A minibinder against a bacterial STAS domain protein

The starting design was a 74-residue minibinder that laid an extended loop and two helices against a STAS domain-containing protein from a Verrucomicrobiota bacterium. Every structure and binding effect described here was predicted by computation, not measured.

Target sequence: MTADPMFEVRSDTVRNLVRIRYLGHVTAAGMKACRAQVETQLPAMRAGFTVLTDLSGLESMDLDCVGHLTRIMDLSRAKGIGTVVRVIPDPSKDIGFKILSIIHYRRGVKIVTCDTLAAAERALKAPAR

Starting binder: DERRRDSLVFRVPNPRVLRFVQRAFYRLFGRFRIFSEDIVIALLEYLRRAGNDPEEIRRGLRHFRFELRRRRRR

This is the structural model for those sequences.
Amino acid sequence: MTADPMFEVRSDTVRNLVRIRYLGHVTAAGMKACRAQVETQLPAMRAGFTVLTDLSGLESMDLDCVGHLTRIMDLSRAKGIGTVVRVIPDPSKDIGFKILSIIHYRRGVKIVTCDTLAAAERALKAPAR
Amino acid sequence: DERRRDSLVFRVPNPRVLRFVQRAFYRLFGRFRIFSEDIVIALLEYLRRAGNDPEEIRRGLRHFRFELRRRRRR
């Protein structure tokens, strides 16, 4: 018997993509572990890479996670992130991540919010088709 | 005693308020590169409490812009 994961991090060097998925109630300790995983995977990314963040399974995320999210976003910006895609079925709940994205990415980073993973997958292919 | 109800994920049901926040934030805070964690947390708590009141949101954003300018000068 294992505890349900709070996050999954996967990278795809061919697509120049980091995929993050949050699940259930994400604590600061869980976000710290997520940060550590992102830190190990960022060196394989190239400038212009995309982060896809799937929030569809996320119920809550402690405000104490802000420091770890800040670090993830700062490292991503320093590595040259080009696009952020967020999957959030209820866009009325996107305010926290939207504010953090504006603070840490500002200019030069494309921010796309989708309500389904299918829509996000389509966004990852446009305009690169 | 732990208040786990404070979350980064909270509802702002009015889509006009969401768009307003995004545009106002870009305009007011687009030049700031570094935020202290405590100010970001306080801003998010304020926005959660302000809900769908555009004037409260605008007031709060102006206040936090002033705080960011003060800290940048140090």

The binder's loop made backbone hydrogen bonds from L8 to target M61 and from V12 to target S92, with the L8 side chain nestled among target M61, L63, G96, F97 and L100. Its first helix lay along the target helix bearing I95, K98, I99, I102 and I103, while its second covered target L63, V66 and G67. Each new design was made by changing the best binder so far, called the parent, and was compared with it.

Following F10I/F25Y, the complex was predicted to be less stable, and the parent was retained. Binder F10 had rested on target I95, and binder F25 on target I99, I102 and I103. A tyrosine hydroxyl may suit that nonpolar patch poorly, but the design could not be placed reliably, and neither change was tested alone.

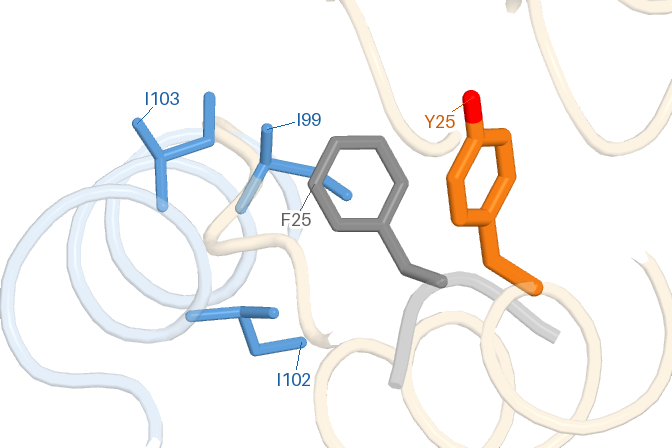
F25Y is overlaid on the parent's pose near target I99, I102 and I103, with the old side chain gray, the new one orange and target residues blue. Each close-up shows one of several predicted models, with close polar atoms joined by dashes; the text counts only contacts that most of the models share.

Carrying R11S, the binder was expected to attach less firmly, and the design was set aside. R11 had formed a salt bridge with target D90 and leaned against target K93. Serine has neither the charge nor the reach of arginine, which may have mattered in this parent, though no dependable pose emerged to show it.

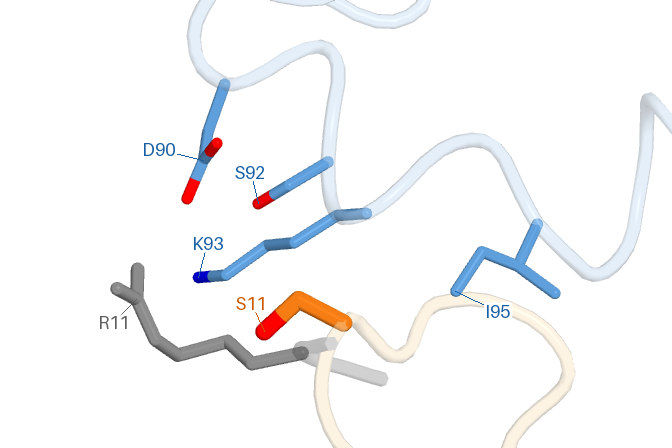
R11S is shown with target D90, S92, K93 and I95.

Predicted affinity with E37D was essentially unaltered, so the parent stood. E37 had hydrogen-bonded to the backbone of target G67; the shorter aspartate instead bonded to target T70 and touched target V66, while binder R33 left target R106. One polar contact apparently substituted for another.

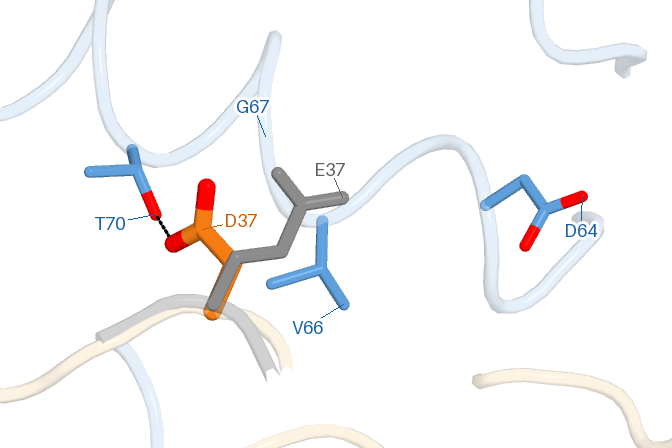
E37D is shown with target D64, V66, G67 and T70.

Following F25V, the modelled complex was more stable, and this design became the parent. Valine kept target I99 and I102 but gave up I103. Contacts from binder R33 to target R106 and binder V40 to target I103 also disappeared. A compact side chain may fit more easily against this helix, but the contacts alone did not explain the gain.

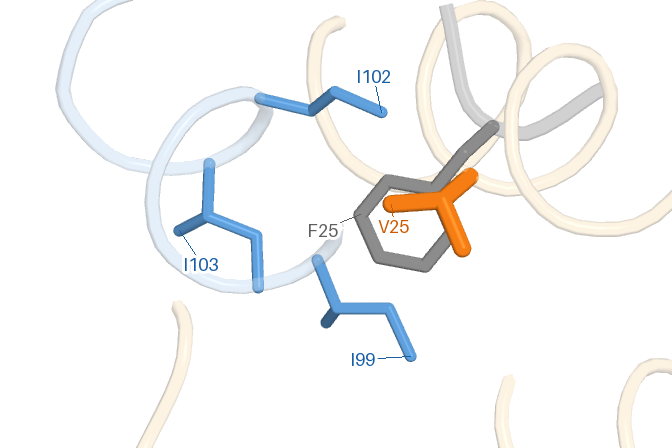
F25V is shown with target I99, I102 and I103.

With R5D/G30L, the binder was predicted to attach far less firmly, and both changes were dropped. R5 had made no lasting contact, and G30 had only grazed target R106. Aspartate might be repelled by target D62 and D64, or leucine might crowd the space glycine left open, but there was no reliable pose to check either idea against.

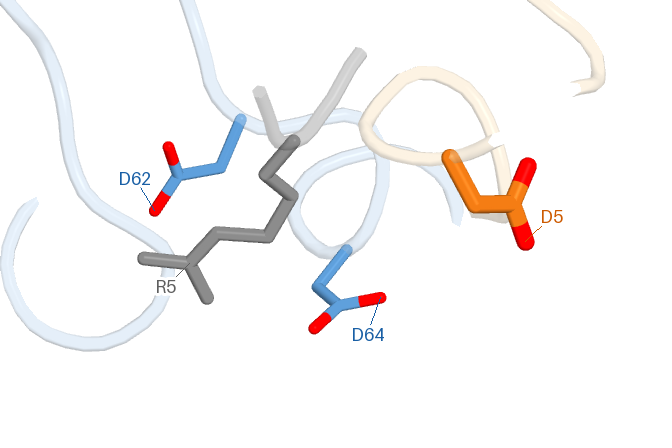
R5D is overlaid on the parent's pose near target D62 and D64.

Computed affinity with V21I/F29L improved, and both changes were carried forward. F29 had merely brushed target I103, whereas leucine settled against target I102, I103 and R106. Binder position 21 kept target I95 but lost I99 in this model. Binder V40 regained target I103, and binder R33 gained a backbone hydrogen bond with target R106. Fuller packing by leucine was a plausible cause, though it was not isolated.

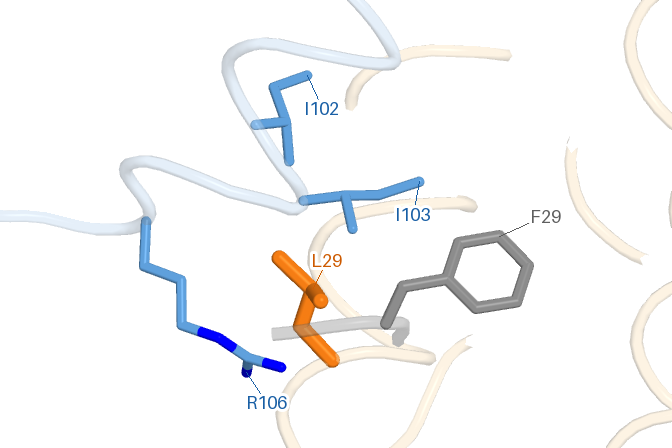
F29L is shown with target I102, I103 and R106.

Following L8W/I41F, the predicted complex was far less stable, and the parent stayed. L8 had filled a largely nonpolar pocket, and I41 had covered target L63 and V66. The design had no trustworthy placement, suggesting that at least one aromatic ring was too bulky for its site.

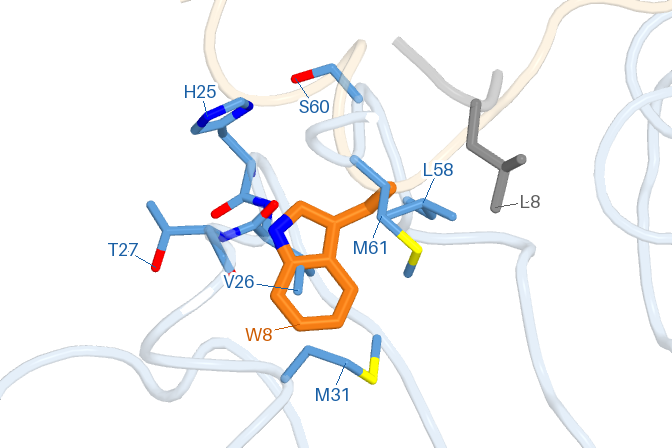
L8W is overlaid on the parent's pose near target H25, V26, T27, M31, L58, S60 and M61.

Carrying Q22E, the binder was expected to attach more firmly, and it became the parent. Glutamate preserved the glutamine's contact with target I102 and added packing and a salt bridge with target K98. Because the two side chains are nearly the same shape, the gain probably came from the complementary charge.

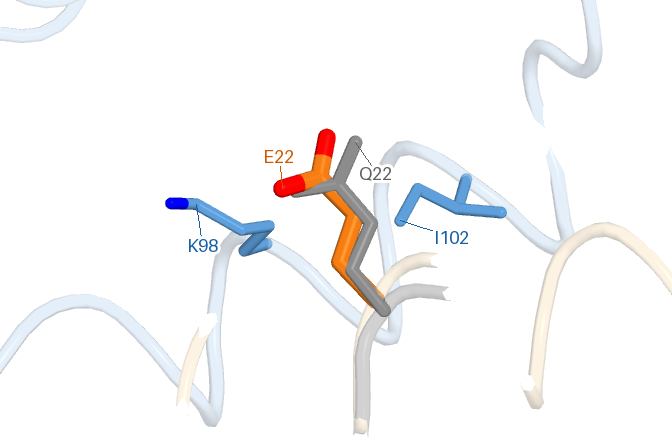
Q22E is shown with target K98 and I102.

Predicted affinity with R11S/E45R improved, and the pair was kept. S11 retained the hydrogen bond that R11 made to target S92 in this parent, but lost the salt bridge to target D90 and the packing on K93. R45 touched target L63 more lightly than E45 had, and binder L29 lost target I103. These losses did not account for the gain. Since R11S alone had hurt an earlier parent, either E45R or the intervening changes presumably made the difference.

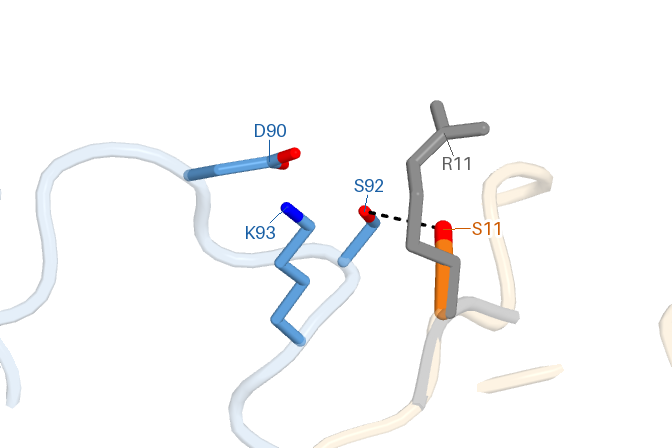
R11S is shown with target D90, S92 and K93.

Following V40I, the modelled complex was about equally stable, and valine remained. Both side chains rested on target I103, so the extra carbon seemed to be accommodated without finding a new partner.

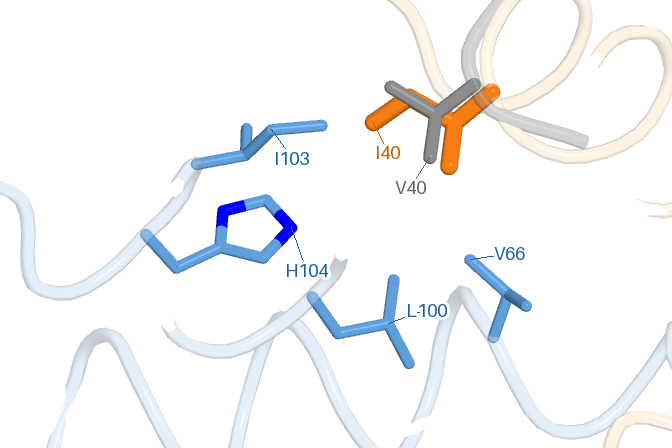
V40I is shown with target V66, L100, I103 and H104.

With Y26R, the binder was predicted to attach about as firmly as the parent, which was retained. Arginine lay against target I102 as tyrosine had, although binder I21 lost a contact with target I99 that was present in the parent. The hydrocarbon stem of arginine could probably stand in for the ring.

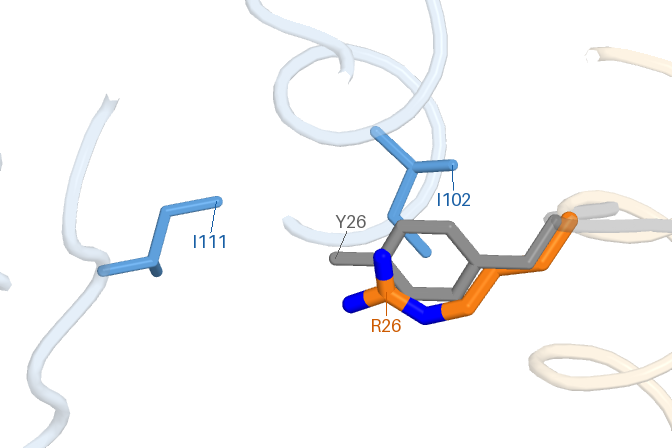
Y26R is shown with target I102 and I111.

Computed affinity with E37V/R48G was little altered, and neither change was adopted. V37 exchanged a hydrogen bond to the backbone of target G67 for packing on target V66, G67 and T70, while binder position 48 had no stable contact before or after. Binder V12 lost target I95 and binder E22 lost target I102, so gains and losses may have cancelled.

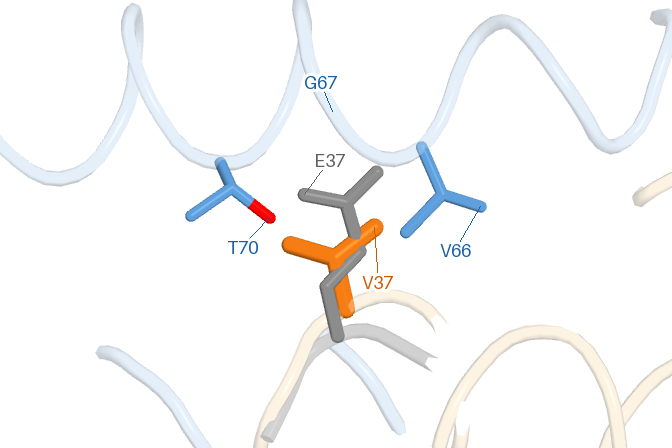
E37V is shown with target V66, G67 and T70.

Following V9Q, the complex was predicted to be far less stable, and the change was discarded. V9 had been tucked against target L58, S60 and K93, whereas the glutamine design found no convincing pose. A longer, polar side chain probably fitted badly beside the loop's backbone bond to target M61.

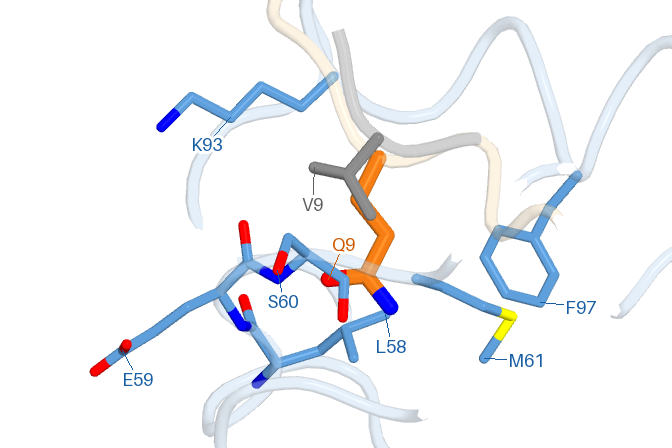
V9Q is overlaid on the parent's pose near target L58, E59, S60, M61, K93 and F97.

Carrying F35I, the binder was expected to attach less firmly, so phenylalanine stayed. Both residues met target I103, and binder L29 even regained its contact there. The contacts left the decline unexplained, though the ring may have helped support the binder's own fold.

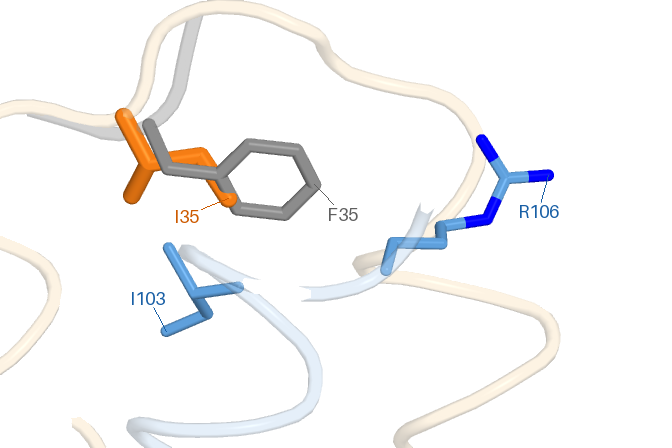
F35I is shown with target I103 and R106.

Predicted affinity with V12T was severely compromised, and the parent stood. Threonine kept both the backbone hydrogen bond to target S92 and the packing on target I95. It resembles valine in shape but replaces a methyl with a hydroxyl, so the likely cost was stripping water from a polar group to press it against a nonpolar surface.

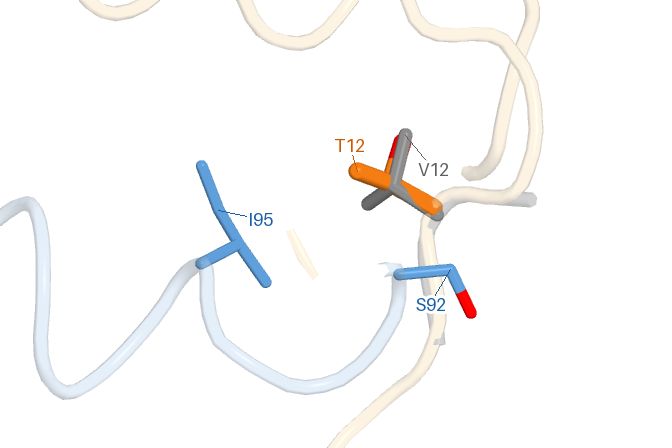
V12T is shown with target S92 and I95.

Following S7L/V12I/L18R/N52D, the modelled complex was more stable, and all four changes were kept. I12 preserved the valine's contacts with target S92 and I95, and R18 reached target S92 as well as the I95 that leucine had touched. L7 gave up the serine's hydrogen bond to target M61 and only skimmed the surface, while binder position 52 still had no steady partner. Binder V9 traded target S60 for F97, and binder E37 lost its bond to target G67. Better coverage around target I95 may have helped, but no single change could be credited.

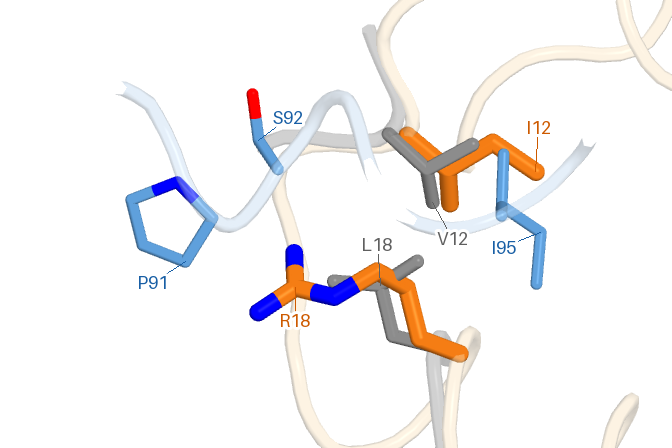
L18R and V12I are shown with target P91, S92 and I95.

With E2Q/L7H/L29E/L44N, the binder was predicted to attach far less firmly, and the parent was retained. L44 had packed against target L63, I99 and L100, but asparagine scarcely reached L63. L29 had engaged target I102 and R106, but glutamate only grazed target I102 and I103. Contacts at binder positions 2 and 7 stayed marginal or absent. The binder shifted, losing backbone bonds from its D6 and F32 to target L63 and R106, and the packing of its V40 on target I103. Making two interface leucines polar was the likeliest cause, although their effects were not separated.

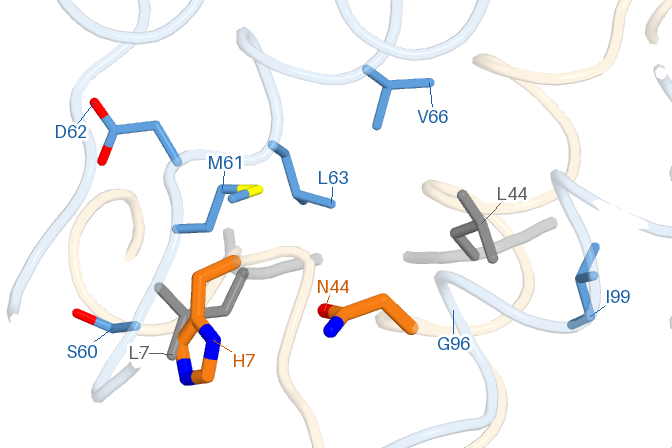
L44N and L7H are shown with target S60, M61, D62, L63, V66, G96 and I99.

Computed affinity with P13F was severely compromised, and proline stayed. P13 had made only glancing contact with target S92, yet its replacement left no reliable pose. Proline may have held the loop in shape, or the large ring may have had no room.

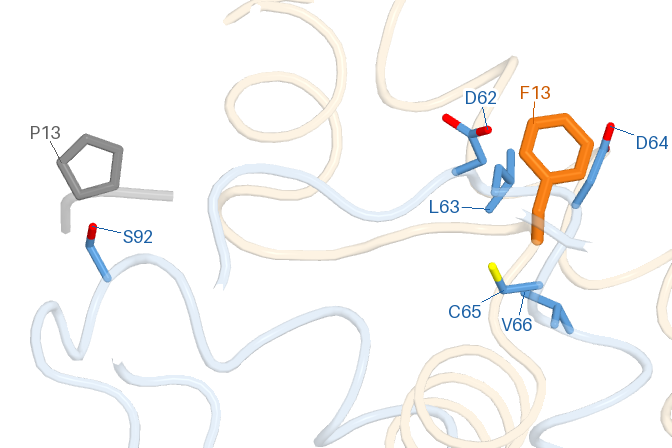
P13F is overlaid on the parent's pose, with target D62, L63, D64, C65, V66 and S92 drawn.

The best design overall carried S7L/R11S/V12I/L18R/V21I/Q22E/F25V/F29L/E45R/N52D. It was predicted to bind far better than the starting design, and its interface was modelled with confidence.

Final binder: DERRRDLLVFSIPNPRVRRFIERAVYRLLGRFRIFSEDIVIALLRYLRRAGDDPEEIRRGLRHFRFELRRRRRR

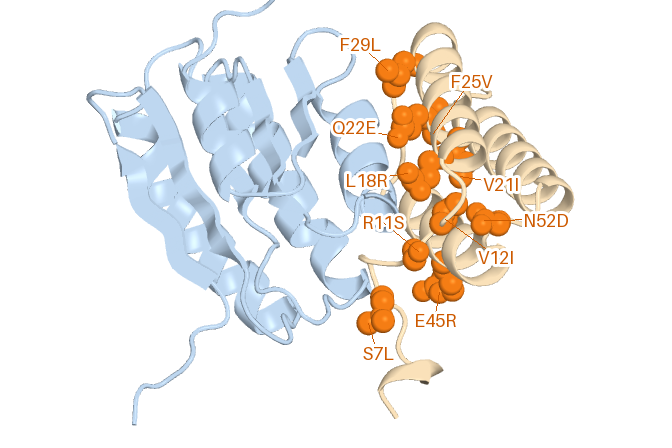
The whole final complex is shown with the target pale blue, the binder pale orange and the side chains that differ from the start as orange spheres.

The predictions favored a binder whose loop paired its backbone with target M61, L63 and S92 and presented aliphatic side chains: leucine at binder position 8, valine at 9, and valine or isoleucine at 12, followed by proline. Over the target's nonpolar surface from L63 and V66 to I95, I99, I102 and I103, they favored designs with binder I21, V25, L29, I41 and L44, together with phenylalanine at 35 and glutamate at 22 opposite target K98. Binder positions 26, 37 and 40 tolerated the alternatives tried, and a salt bridge to target D90 was dispensable in later designs. The predictions weighed against polar side chains at binder positions 9 and 12, against phenylalanine at 13, and against designs that made 29 and 44 polar together or put large rings at both 8 and 41.